The problem this site poses is one of mixed chemistry. A cluster of aspartates gives part of the surface a strong negative character, which invites positively charged or hydrogen-bonding side chains. Beside it lie apolar and aromatic residues, including a tryptophan, a phenylalanine and a leucine, which offer little to a charged group but a good deal to a greasy one. A binder has to satisfy both neighborhoods at once, often with residues only one or two positions apart in the same loop.

The target was molybdopterin-guanine dinucleotide biosynthesis protein A from Cyanophyceae, possibly a single domain of it. The binder was a nanobody, a single antibody domain that reaches its target through three loops, CDR1, CDR2 and CDR3. Structures and outcomes alike were computed, not measured: they are plausible model predictions that no experiment has checked. Residues are numbered sequentially along each chain as shown.

Target sequence: MLKDIIQVIPKENYKLYLNFEDNCEGVVDISQLVEFSGIFAPLQDLNYFQTVKVNPEWGTIYWSNGADLDSDVLYSVVISSSLDQ

Starting nanobody: QVQLVESGGGLVQAGGSLRLSCAVSGRDFSVTAIGWFRQAPGKEREFVATIRWSRGNTLYADSVKGRFTISRDTAKNMVFLQMNSLKIEDTALYYCAVGRIGVTAGAPYPENYAYWGQGTQVTVSS

This is the structural model for those sequences.
Amino acid sequence: MLKDIIQVIPKENYKLYLNFEDNCEGVVDISQLVEFSGIFAPLQDLNYFQTVKVNPEWGTIYWSNGADLDSDVLYSVVISSSLDQ
Amino acid sequence: QVQLVESGGGLVQAGGSLRLSCAVSGRDFSVTAIGWFRQAPGKEREFVATIRWSRGNTLYADSVKGRFTISRDTAKNMVFLQMNSLKIEDTALYYCAVGRIGVTAGAPYPENYAYWGQGTQVTVSS
């Protein structure tokens, strides 16, 4: 079942706390998930990184320059981290 | 590692149709968006259409809306571009591309795409 992100909270460094519509939650290190090049290059600036928002229509997270990250990929990462522990 | 193979290009008369295919291979379960881009001689690579892999949301360039349809077959790891009412201006090398991990169809910029095919030529004649 596909799950939308309903809340994002920036943490230290390049980590984001994510809460999904099924109440699954976790912290993802974005620097381990994407390369900070191209449209993601501005994310190296932590002040800009922390401006991330939830897109409630698509259930994703995004930054104002058009960079976005798919909730279904992020959910998969959160679930895999939980199962490995 | 992700690999892409485009097919279905060719020569077609204006007003005609072609269907492009893109076979995606690899062990990457993080595929998020697959798009079609095109490049005519002497021009920059331009966005044509993209599809969000997980949910099927689509986005089209204004120049192709109503004429082109992107679709996917998740069981076969394939993406298709149905091109109808082709115009001479559609002549280009068409590329299939897979987005960076986590990218959705909402960001149709080439910088969002990490893996590219070699392209398939579409030539529209009068």
């Amino acid at each position: 079942m596909l799950k939308d992100i309903i809340q994002v909270i920036p943490k230290e460094n390049y980590k984001l706390y994510l809460n999904f519509e099924d109440n699954c939650e976790g912290v993802v290190d974005i620097s381990q998930l994407v390369e900070f090049s191209g449209i993601f290059a501005p994310l190296q600036d932590l002040n800009y990184f922390q401006t991330v928002k939830v897109n409630p229509e698509w259930g994703t997270i995004y930054w104002s320059n058009g960079a976005d990250l798919d909730s279904d990929v992020l959910y998969s990462v959160v679930i895999s981290s939980s199962l490995d522990q | 590692q992700v690999q892409l193979v485009e097919s279905g290009g060719g020569l077609v008369q204006a007003g005609g149709s072609l269907r492009l295919s893109c076979a995606v291979s690899g062990r990457d379960f993080s595929v998020t968006a697959i798009g079609w881009f095109r490049q005519a001689p002497g021009k920059e690579r331009e966005f044509v259409a993209t599809i969000r892999w997980s949910r099927g949301n689509t986005l089209y360039a204004d120049s192709v809306k109503g004429r082109f349809t992107i679709s996917r077959d998740t069981a076969k790891n394939m993406v298709f571009l149905q091109m109808n009412s082709l115009k001479i201006e559609d002549t280009a090398l068409y590329y299939c591309a897979v987005g960076r991990i986590g990218v959705t169809a909402g960001a149709p910029y080439p910088e969002n795409y990490a893996y590219w095919g070699q392209g398939t030529q579409v030539t529209v004649s009068s």

In the starting model, CDR2 handled most of the charge. The binder's Arg52 formed salt bridges with target Asp70 and Asp72, and its Arg55 did so with target Asp4 and Asp72. The binder's Ser54 added a hydrogen bond to target Asp72. CDR3 covered the more apolar side, with Ile101 against target Leu33 and Thr104 against target Trp58, Thr60 and Asp68. This design was the first parent, and each variant below was compared with the parent of its moment.

The first variant carried three neighboring CDR3 mutations, G102I, V103I and T104S. It underperformed the parent in silico, so the parent stayed. Gly102 and Val103 had only grazed the target around Asp68 and Asp70, while Thr104 had packed against target Trp58 and held target Asp68 through two hydrogen bonds, one of them from its backbone. With the mutations in place, the model could no longer position these residues reliably. Two bulkier side chains may have crowded a tight stretch of loop, but the three changes cannot be separated.

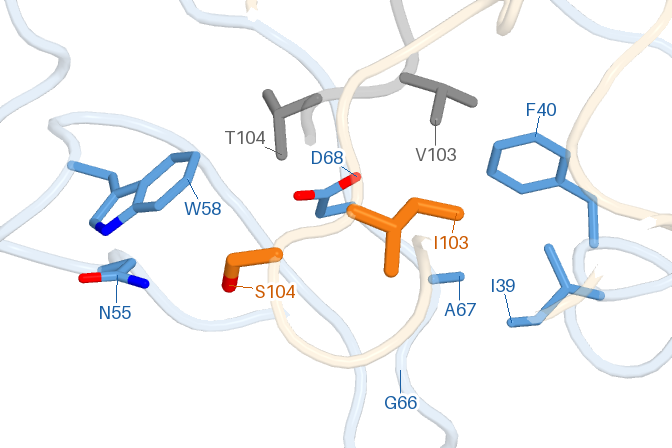
T104S and V103I in CDR3, with the old side chains in gray, the new ones in orange and target residues Ile39, Phe40, Asn55, Trp58, Gly66, Ala67 and Asp68 in blue. Only one of the repeated predictions is pictured each time, with dashes for its possible hydrogen bonds; the discussion ignores those that don't recur across predictions.

The next variant tested a single CDR2 mutation, R55N. In silico it underperformed, and the parent was kept. Arg55 had bridged target Asp4 and Asp72, packed against target Leu2 and hydrogen-bonded to the backbone of target Lys3. Asparagine is shorter and carries no charge, so it probably could not replace those salt bridges; the model gave no trustworthy placement for it.

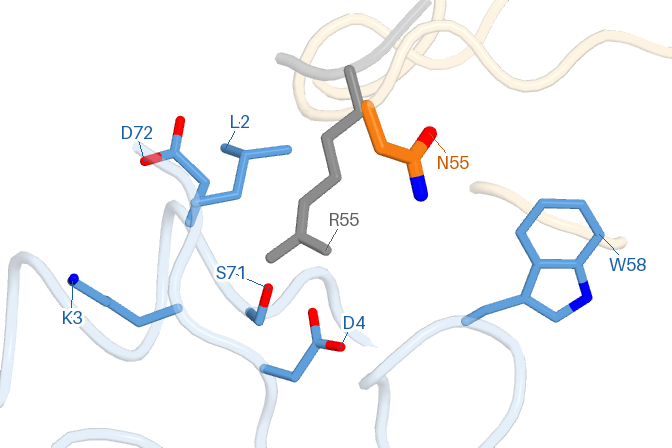
R55N in CDR2, shown with target residues Leu2, Lys3, Asp4, Trp58, Ser71 and Asp72.

R55Q asked a finer question at the same position, since glutamine is longer than asparagine but equally neutral. This variant also underperformed the parent in silico, and the parent remained in place. The same contacts with target Leu2, Lys3, Asp4 and Asp72 were at stake, and again the new side chain could not be placed dependably. Because the extra length brought no rescue, the positive charge was probably what mattered beside these two acids.

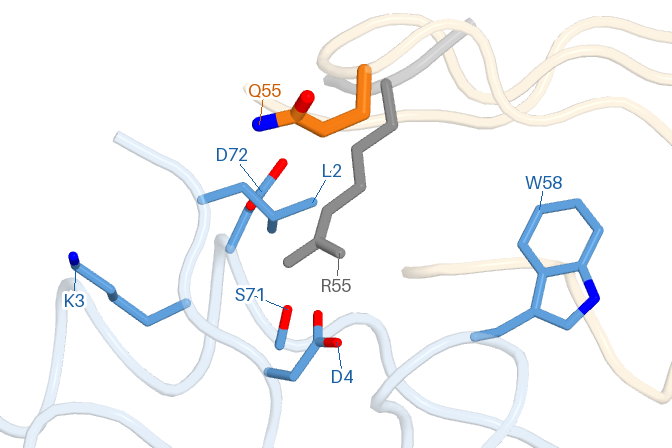
R55Q in CDR2, shown with target residues Leu2, Lys3, Asp4, Trp58, Ser71 and Asp72.

Attention then moved to CDR3 with T104I, which exchanged a small polar side chain for a larger apolar one. The variant outperformed the parent in silico and became the new parent. Ile104 kept its packing against target Trp58 and its backbone hydrogen bond to target Asp68. It gave up threonine's other hydrogen bond to Asp68, along with the packing on target Thr60 and Asp68. The likely reason for the gain is that a larger apolar side chain suited the aromatic surface of Trp58.

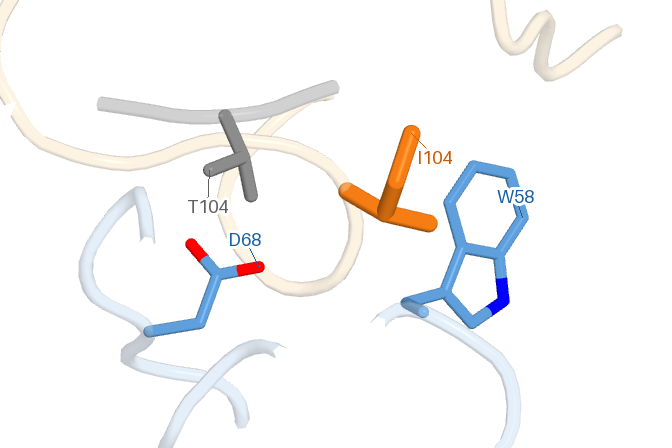
T104I in CDR3, shown with target residues Trp58 and Asp68.

I101L, also in CDR3, swapped one apolar side chain for another of the same size but different shape. It outperformed in silico, and Leu101 passed into the parent. Ile101 had been packing on target Val34 and Leu69; Leu101 packed on target Leu33 and Val34 instead. The backbone hydrogen bond to the backbone of target Asp70 was unchanged. With size and polarity so similar, the benefit probably came from how the leucine's shape met its apolar neighbors.

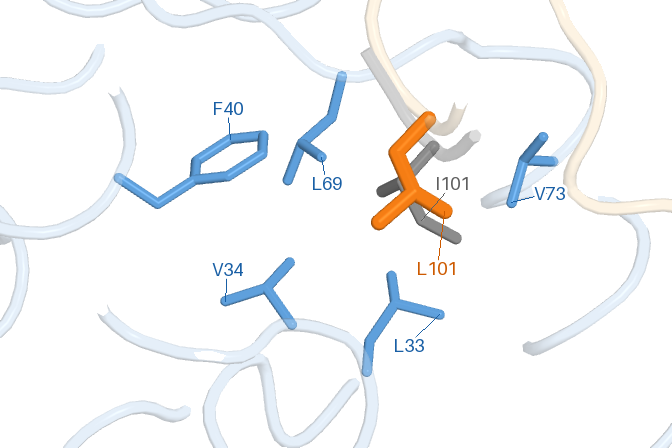
I101L in CDR3, shown with target residues Leu33, Val34, Phe40, Leu69 and Val73.

Two CDR3 mutations came next, G99A and V103S. Together they underperformed the parent in silico, and neither was kept. Residue 99 had no steady contact with the target before or after. At position 103, serine lost the valine's packing on target Trp58 but kept that on target Asp70 and the backbone hydrogen bond to target Asp68, and it added another hydrogen bond to Asp68. Tyr109 of the binder also came to rest on target Ile39. The lost apolar contact with Trp58 may have cost more than the polar gain returned.

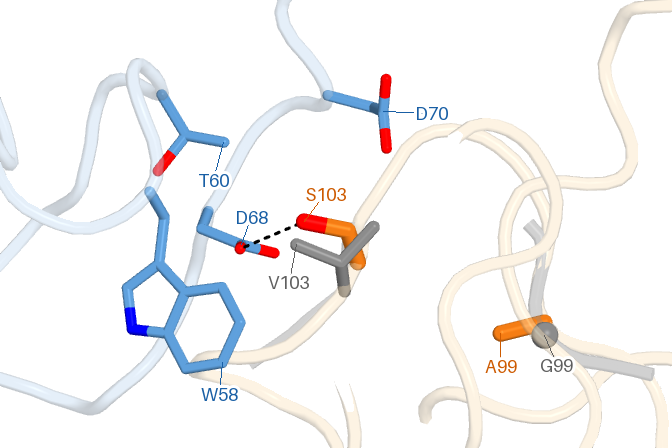
V103S and G99A in CDR3, shown with target residues Trp58, Thr60, Asp68 and Asp70.

V103S was then tested alone. This time the variant underperformed in silico by a wide margin, and Val103 stayed in the parent. The valine's contacts with target Trp58, Asp68 and Asp70 were the ones at risk, and the model did not settle on a credible arrangement for the serine. A smaller, polar side chain was probably a poor substitute against Trp58. The deficit was larger than when G99A came along, so alanine at 99 may have softened the effect, though no contact shows how.

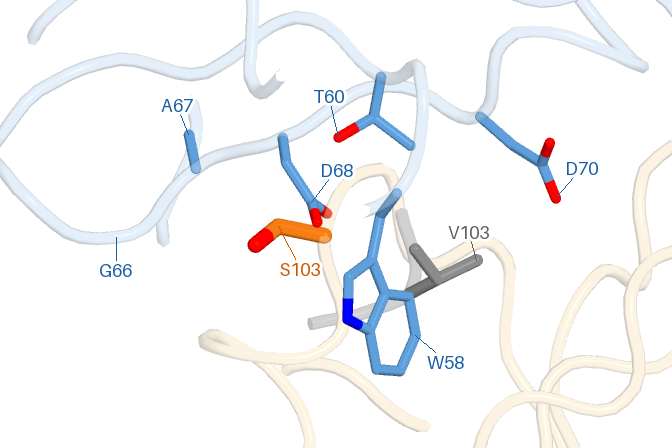
V103S in CDR3, shown with target residues Trp58, Thr60, Gly66, Ala67, Asp68 and Asp70.

The following variant kept V103S and added G102N and A107R, all in CDR3. In silico it underperformed heavily, leaving the parent as it was. Gly102 had made only light contact with target Asp68, Leu69 and Asp70, and Ala107 had no lasting contact at all. None of the three new side chains was placed convincingly. Since V103S alone had already done badly, it may have been responsible again, but the other two mutations cannot be cleared.

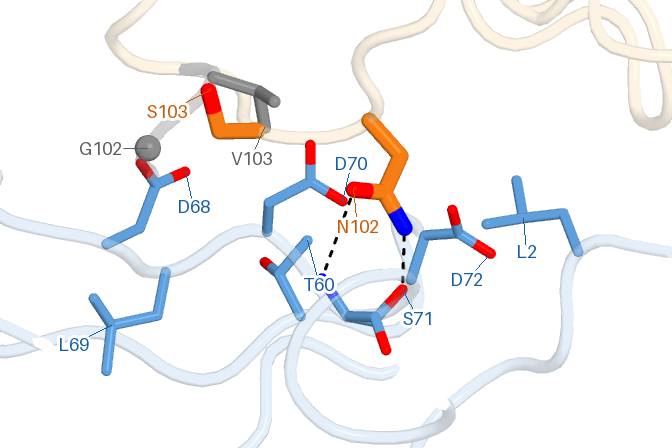
V103S and G102N in CDR3, shown with target residues Leu2, Thr60, Asp68, Leu69, Asp70, Ser71 and Asp72.

Next came G102N and A107R with a different companion, G106I. This variant, too, fell far short of the parent in silico and was set aside. Gly106 had joined its backbone to that of target Gly66 by a hydrogen bond, and the model offered no reliable replacement for it. Three side chains grew at once in one loop, which may simply have been too much bulk, although this variant alone could not show which of them did the harm.

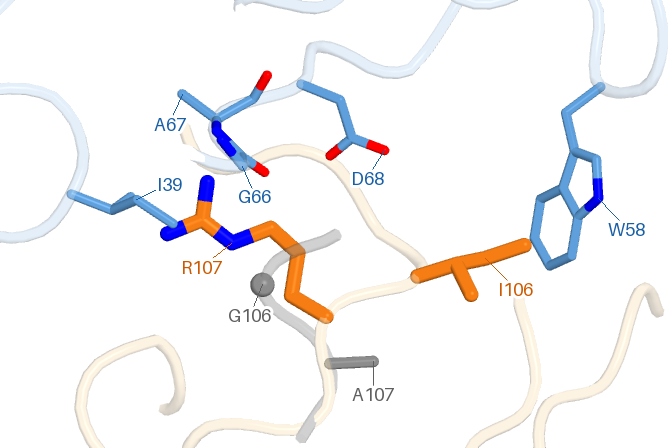
A107R and G106I in CDR3, shown with target residues Ile39, Trp58, Gly66, Ala67 and Asp68.

Leaving Gly102 alone, the next variant carried only G106I and A107R. It outperformed in silico and became the parent. Ile106 gave up the backbone hydrogen bond to target Gly66 but packed on target Tyr62, while Arg107 packed on target Asn65 and Gly66, where alanine had reached nothing steadily. Nearby, the binder's Ala105 moved its packing from Gly66 to target Trp58, and Ile104 lost its own packing there. The larger side chains probably covered more of the target. Set beside the previous variant, this result also pointed to G102N as the unwelcome member of that trio in that setting.

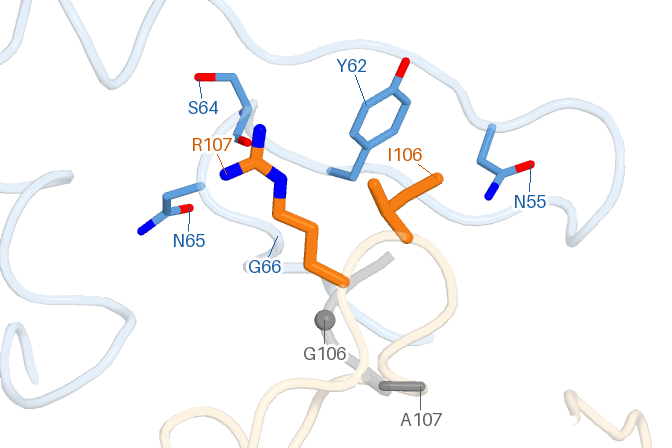
G106I and A107R in CDR3, shown with target residues Asn55, Tyr62, Ser64, Asn65 and Gly66.

R52H returned to CDR2. The variant underperformed by a wide margin in silico, and Arg52 was retained. That arginine had formed salt bridges with target Asp70 and Asp72, hydrogen-bonded to target Ser71 and to the backbone of target Trp58, and packed against Trp58 as well. Histidine could not be placed with any assurance. It is shorter and mostly uncharged at neutral pH, so it probably could not serve both acids.

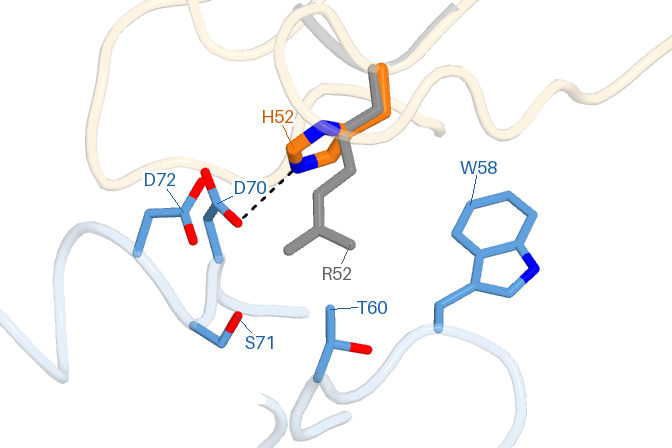
R52H in CDR2, shown with target residues Trp58, Thr60, Asp70, Ser71 and Asp72.

G102N and V103S then reappeared in CDR3, this time with P108G. In silico the variant outperformed, and all three mutations entered the parent. Asn102 hydrogen-bonded through its side chain to the backbone of target Leu33, packed on target Val73 and formed a backbone hydrogen bond with the backbone of target Asp70. Ser103 packed on target Phe40 and hydrogen-bonded to target Asp68. The binder's Arg100 gained contacts with target Ser37 and Phe40, and Ile104 gained target Thr60, while Leu101 lost its packing on target Leu33 and Val34 and Phe29 let go of Val73. The new polar contacts probably outweighed the lost apolar ones. Residue 108 touched nothing steadily, yet glycine is more flexible than proline and may have helped the loop adapt. Both the companion mutations and the parent had changed since the earlier failures, so no single mutation can take the credit.

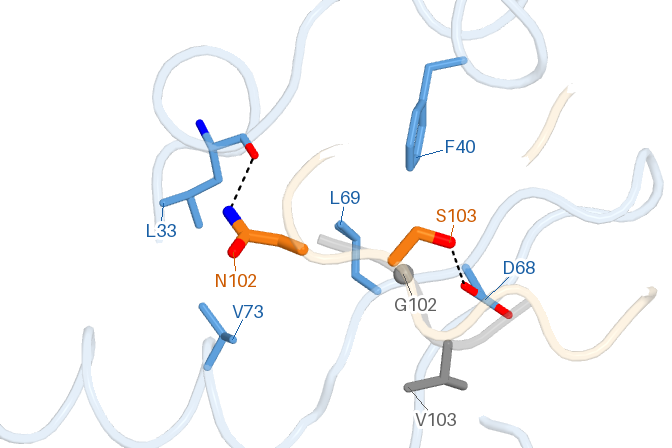
V103S and G102N in CDR3, shown with target residues Leu33, Phe40, Asp68, Leu69 and Val73.

V31I made a small change in CDR1, adding a little apolar bulk. Despite that modest chemistry, the variant underperformed greatly in silico, and Val31 stayed. Neither the valine nor the isoleucine had a steady contact with the target, so the contacts do not explain the result.

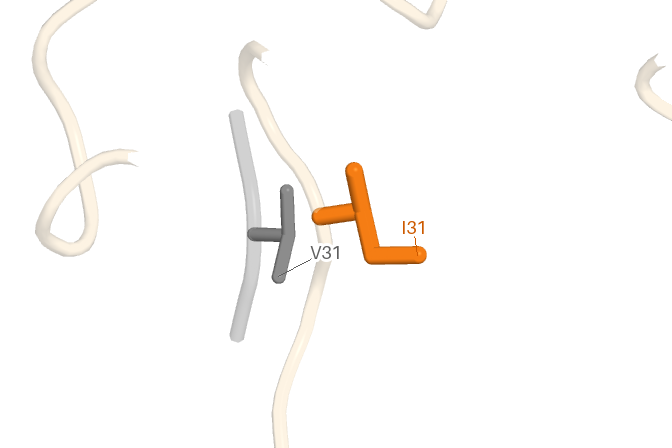
V31I in CDR1, where no target residue is close enough to be drawn.

Another variant combined T58A in CDR2 with G99A and Y113F in CDR3. It outperformed the parent in silico, and the three mutations were adopted together. Residue 58 brushed target Trp58 lightly both before and after, and residues 99 and 113 made no steady contact in either state. The interface therefore offers no explanation, and the three contributions remain unresolved.

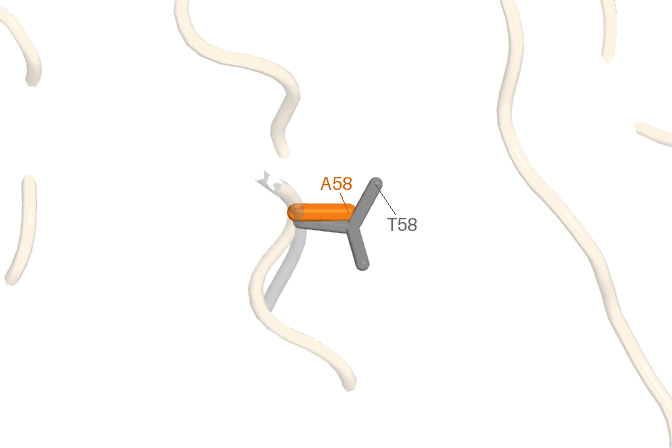
T58A in CDR2, where no target residue is close enough to be drawn.

S103N and I104N placed two asparagines side by side in CDR3. The pair underperformed badly in silico, and the parent held. Ser103 had packed on target Phe40 and hydrogen-bonded to target Asp68; Ile104 had packed on target Thr60 and Asp70, with its backbone hydrogen-bonded to Asp68. Neither asparagine could be located securely. Replacing the apolar isoleucine with a polar side chain probably hurt, but the pair was never split.

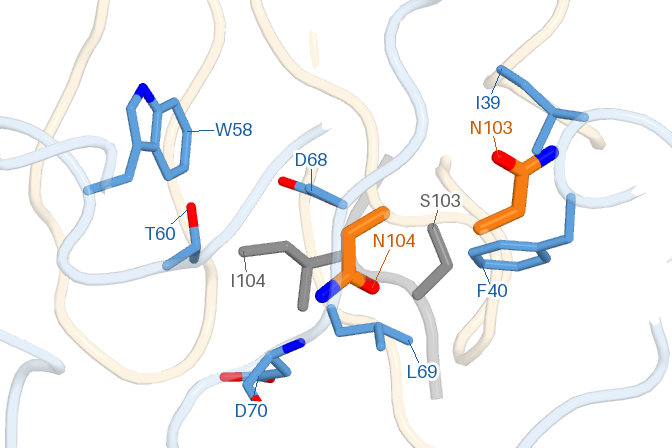
I104N and S103N in CDR3, shown with target residues Ile39, Phe40, Trp58, Thr60, Asp68, Leu69 and Asp70.

The next variant joined S54E and R55Y in CDR2 to I106K in CDR3. It was far behind the parent in silico, so none of the three was taken up. Ser54 had hydrogen-bonded to target Asp72, Arg55 had bridged target Asp4 and Asp72, and Ile106 had by now shifted to target Trp58, with a backbone hydrogen bond to target Asp68. All of this lost its dependable placement. Adding a negative charge and removing a positive one beside target acids was probably unfavorable, though the share of each mutation is unknown.

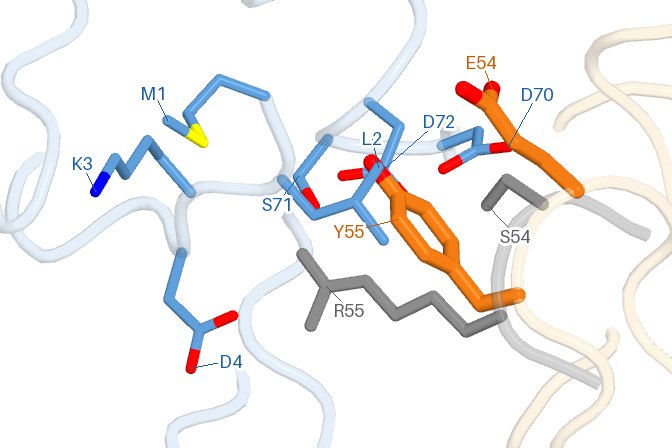
R55Y and S54E in CDR2, shown with target residues Met1, Leu2, Lys3, Asp4, Asp70, Ser71 and Asp72.

S54G and A58L in CDR2 were then combined with S103E in CDR3. This variant underperformed in silico by a large margin, and the parent was unchanged. At stake were Ser54's hydrogen bond to target Asp72, Ala58's light touch on target Trp58, and Ser103's contacts with target Phe40 and Asp68. No convincing arrangement replaced them. Glutamate at 103 would have brought a negative charge toward Asp68, a likely source of repulsion, but the other two mutations may have contributed.

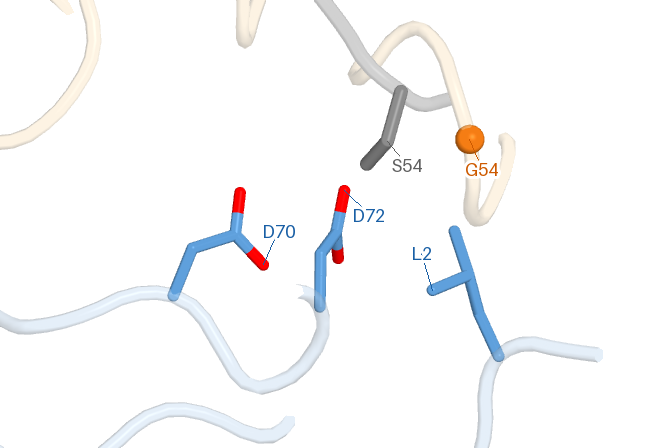
S54G in CDR2, shown with target residues Leu2, Asp70 and Asp72.

Three adjacent CDR3 mutations followed: N102L, S103K and I104N. Together they underperformed severely in silico, and the parent stood. Asn102 had held the backbone of target Leu33 through its side chain, which leucine cannot do because it has no hydrogen-bonding group; that loss probably mattered. The contacts of Ser103 and Ile104 also became uncertain. Lysine at 103 brought a positive charge near target Asp68, yet this did not rescue the combination.

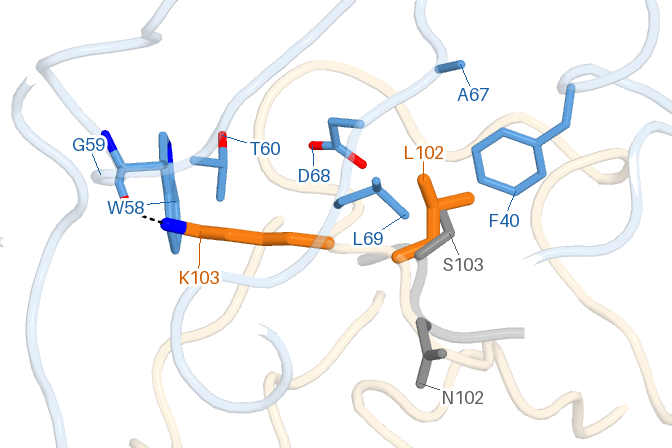
N102L and S103K in CDR3, shown with target residues Phe40, Trp58, Gly59, Thr60, Ala67, Asp68 and Leu69.

The best design overall was therefore the parent that had adopted T58A, G99A and Y113F on top of the earlier gains. It outperformed the starting nanobody by a wide margin in silico, and the model was confident of its predicted interface.

Final nanobody: QVQLVESGGGLVQAGGSLRLSCAVSGRDFSVTAIGWFRQAPGKEREFVATIRWSRGNALYADSVKGRFTISRDTAKNMVFLQMNSLKIEDTALYYCAVARLNSIAIRGYPENFAYWGQGTQVTVSS

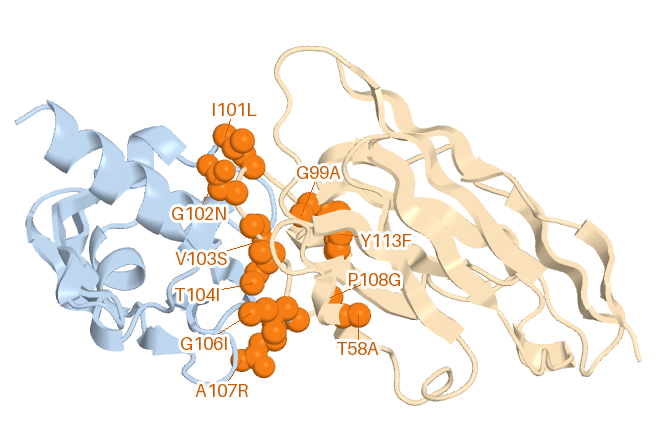
The whole final complex, with the target in pale blue, the binder in pale orange and the side chains that differ from the start as orange spheres.

For this target, the predictions favor a binder that keeps positive charge in CDR2 and fits a mixed polar and apolar CDR3 around it. Arginine at 52 and at 55 faced the target's acids, Asp70 and Asp72 for the first and Asp4 and Asp72 for the second. Shorter or neutral replacements did poorly there: histidine at 52, and asparagine or glutamine at 55, each tested alone. Serine at 54 suited target Asp72 in the model; glutamate and glycine appeared only in losing groups, so the case against them is suggestive.

In CDR3, an apolar side chain was favored at 104, where isoleucine beat threonine in a clean comparison, and serine and asparagine failed in company. Leucine was preferred to isoleucine at 101, although its packing contacts were later lost as the loop rearranged. Isoleucine at 106 and arginine at 107 worked as a pair, adding contact near target Trp58 and Gly66 in the final model.

Positions 102 and 103 carry a lesson about context. Asparagine and serine there did badly in earlier settings but did well together with glycine at 108, once 106 and 107 had changed. In that setting they met target Leu33, Asp70, Phe40 and Asp68 with small polar side chains. Larger or charged replacements at 103 then failed, though always alongside other mutations.

The predictions also advise caution away from direct contact. Valine at 31 was best left alone for reasons the model did not reveal, and the gain from alanine at 58 and 99 with phenylalanine at 113 belongs to the trio. What they disfavor most consistently is losing positive charge opposite the aspartates; adding negative charge there, or placing a polar side chain at 104, also looked unpromising, on less separable evidence.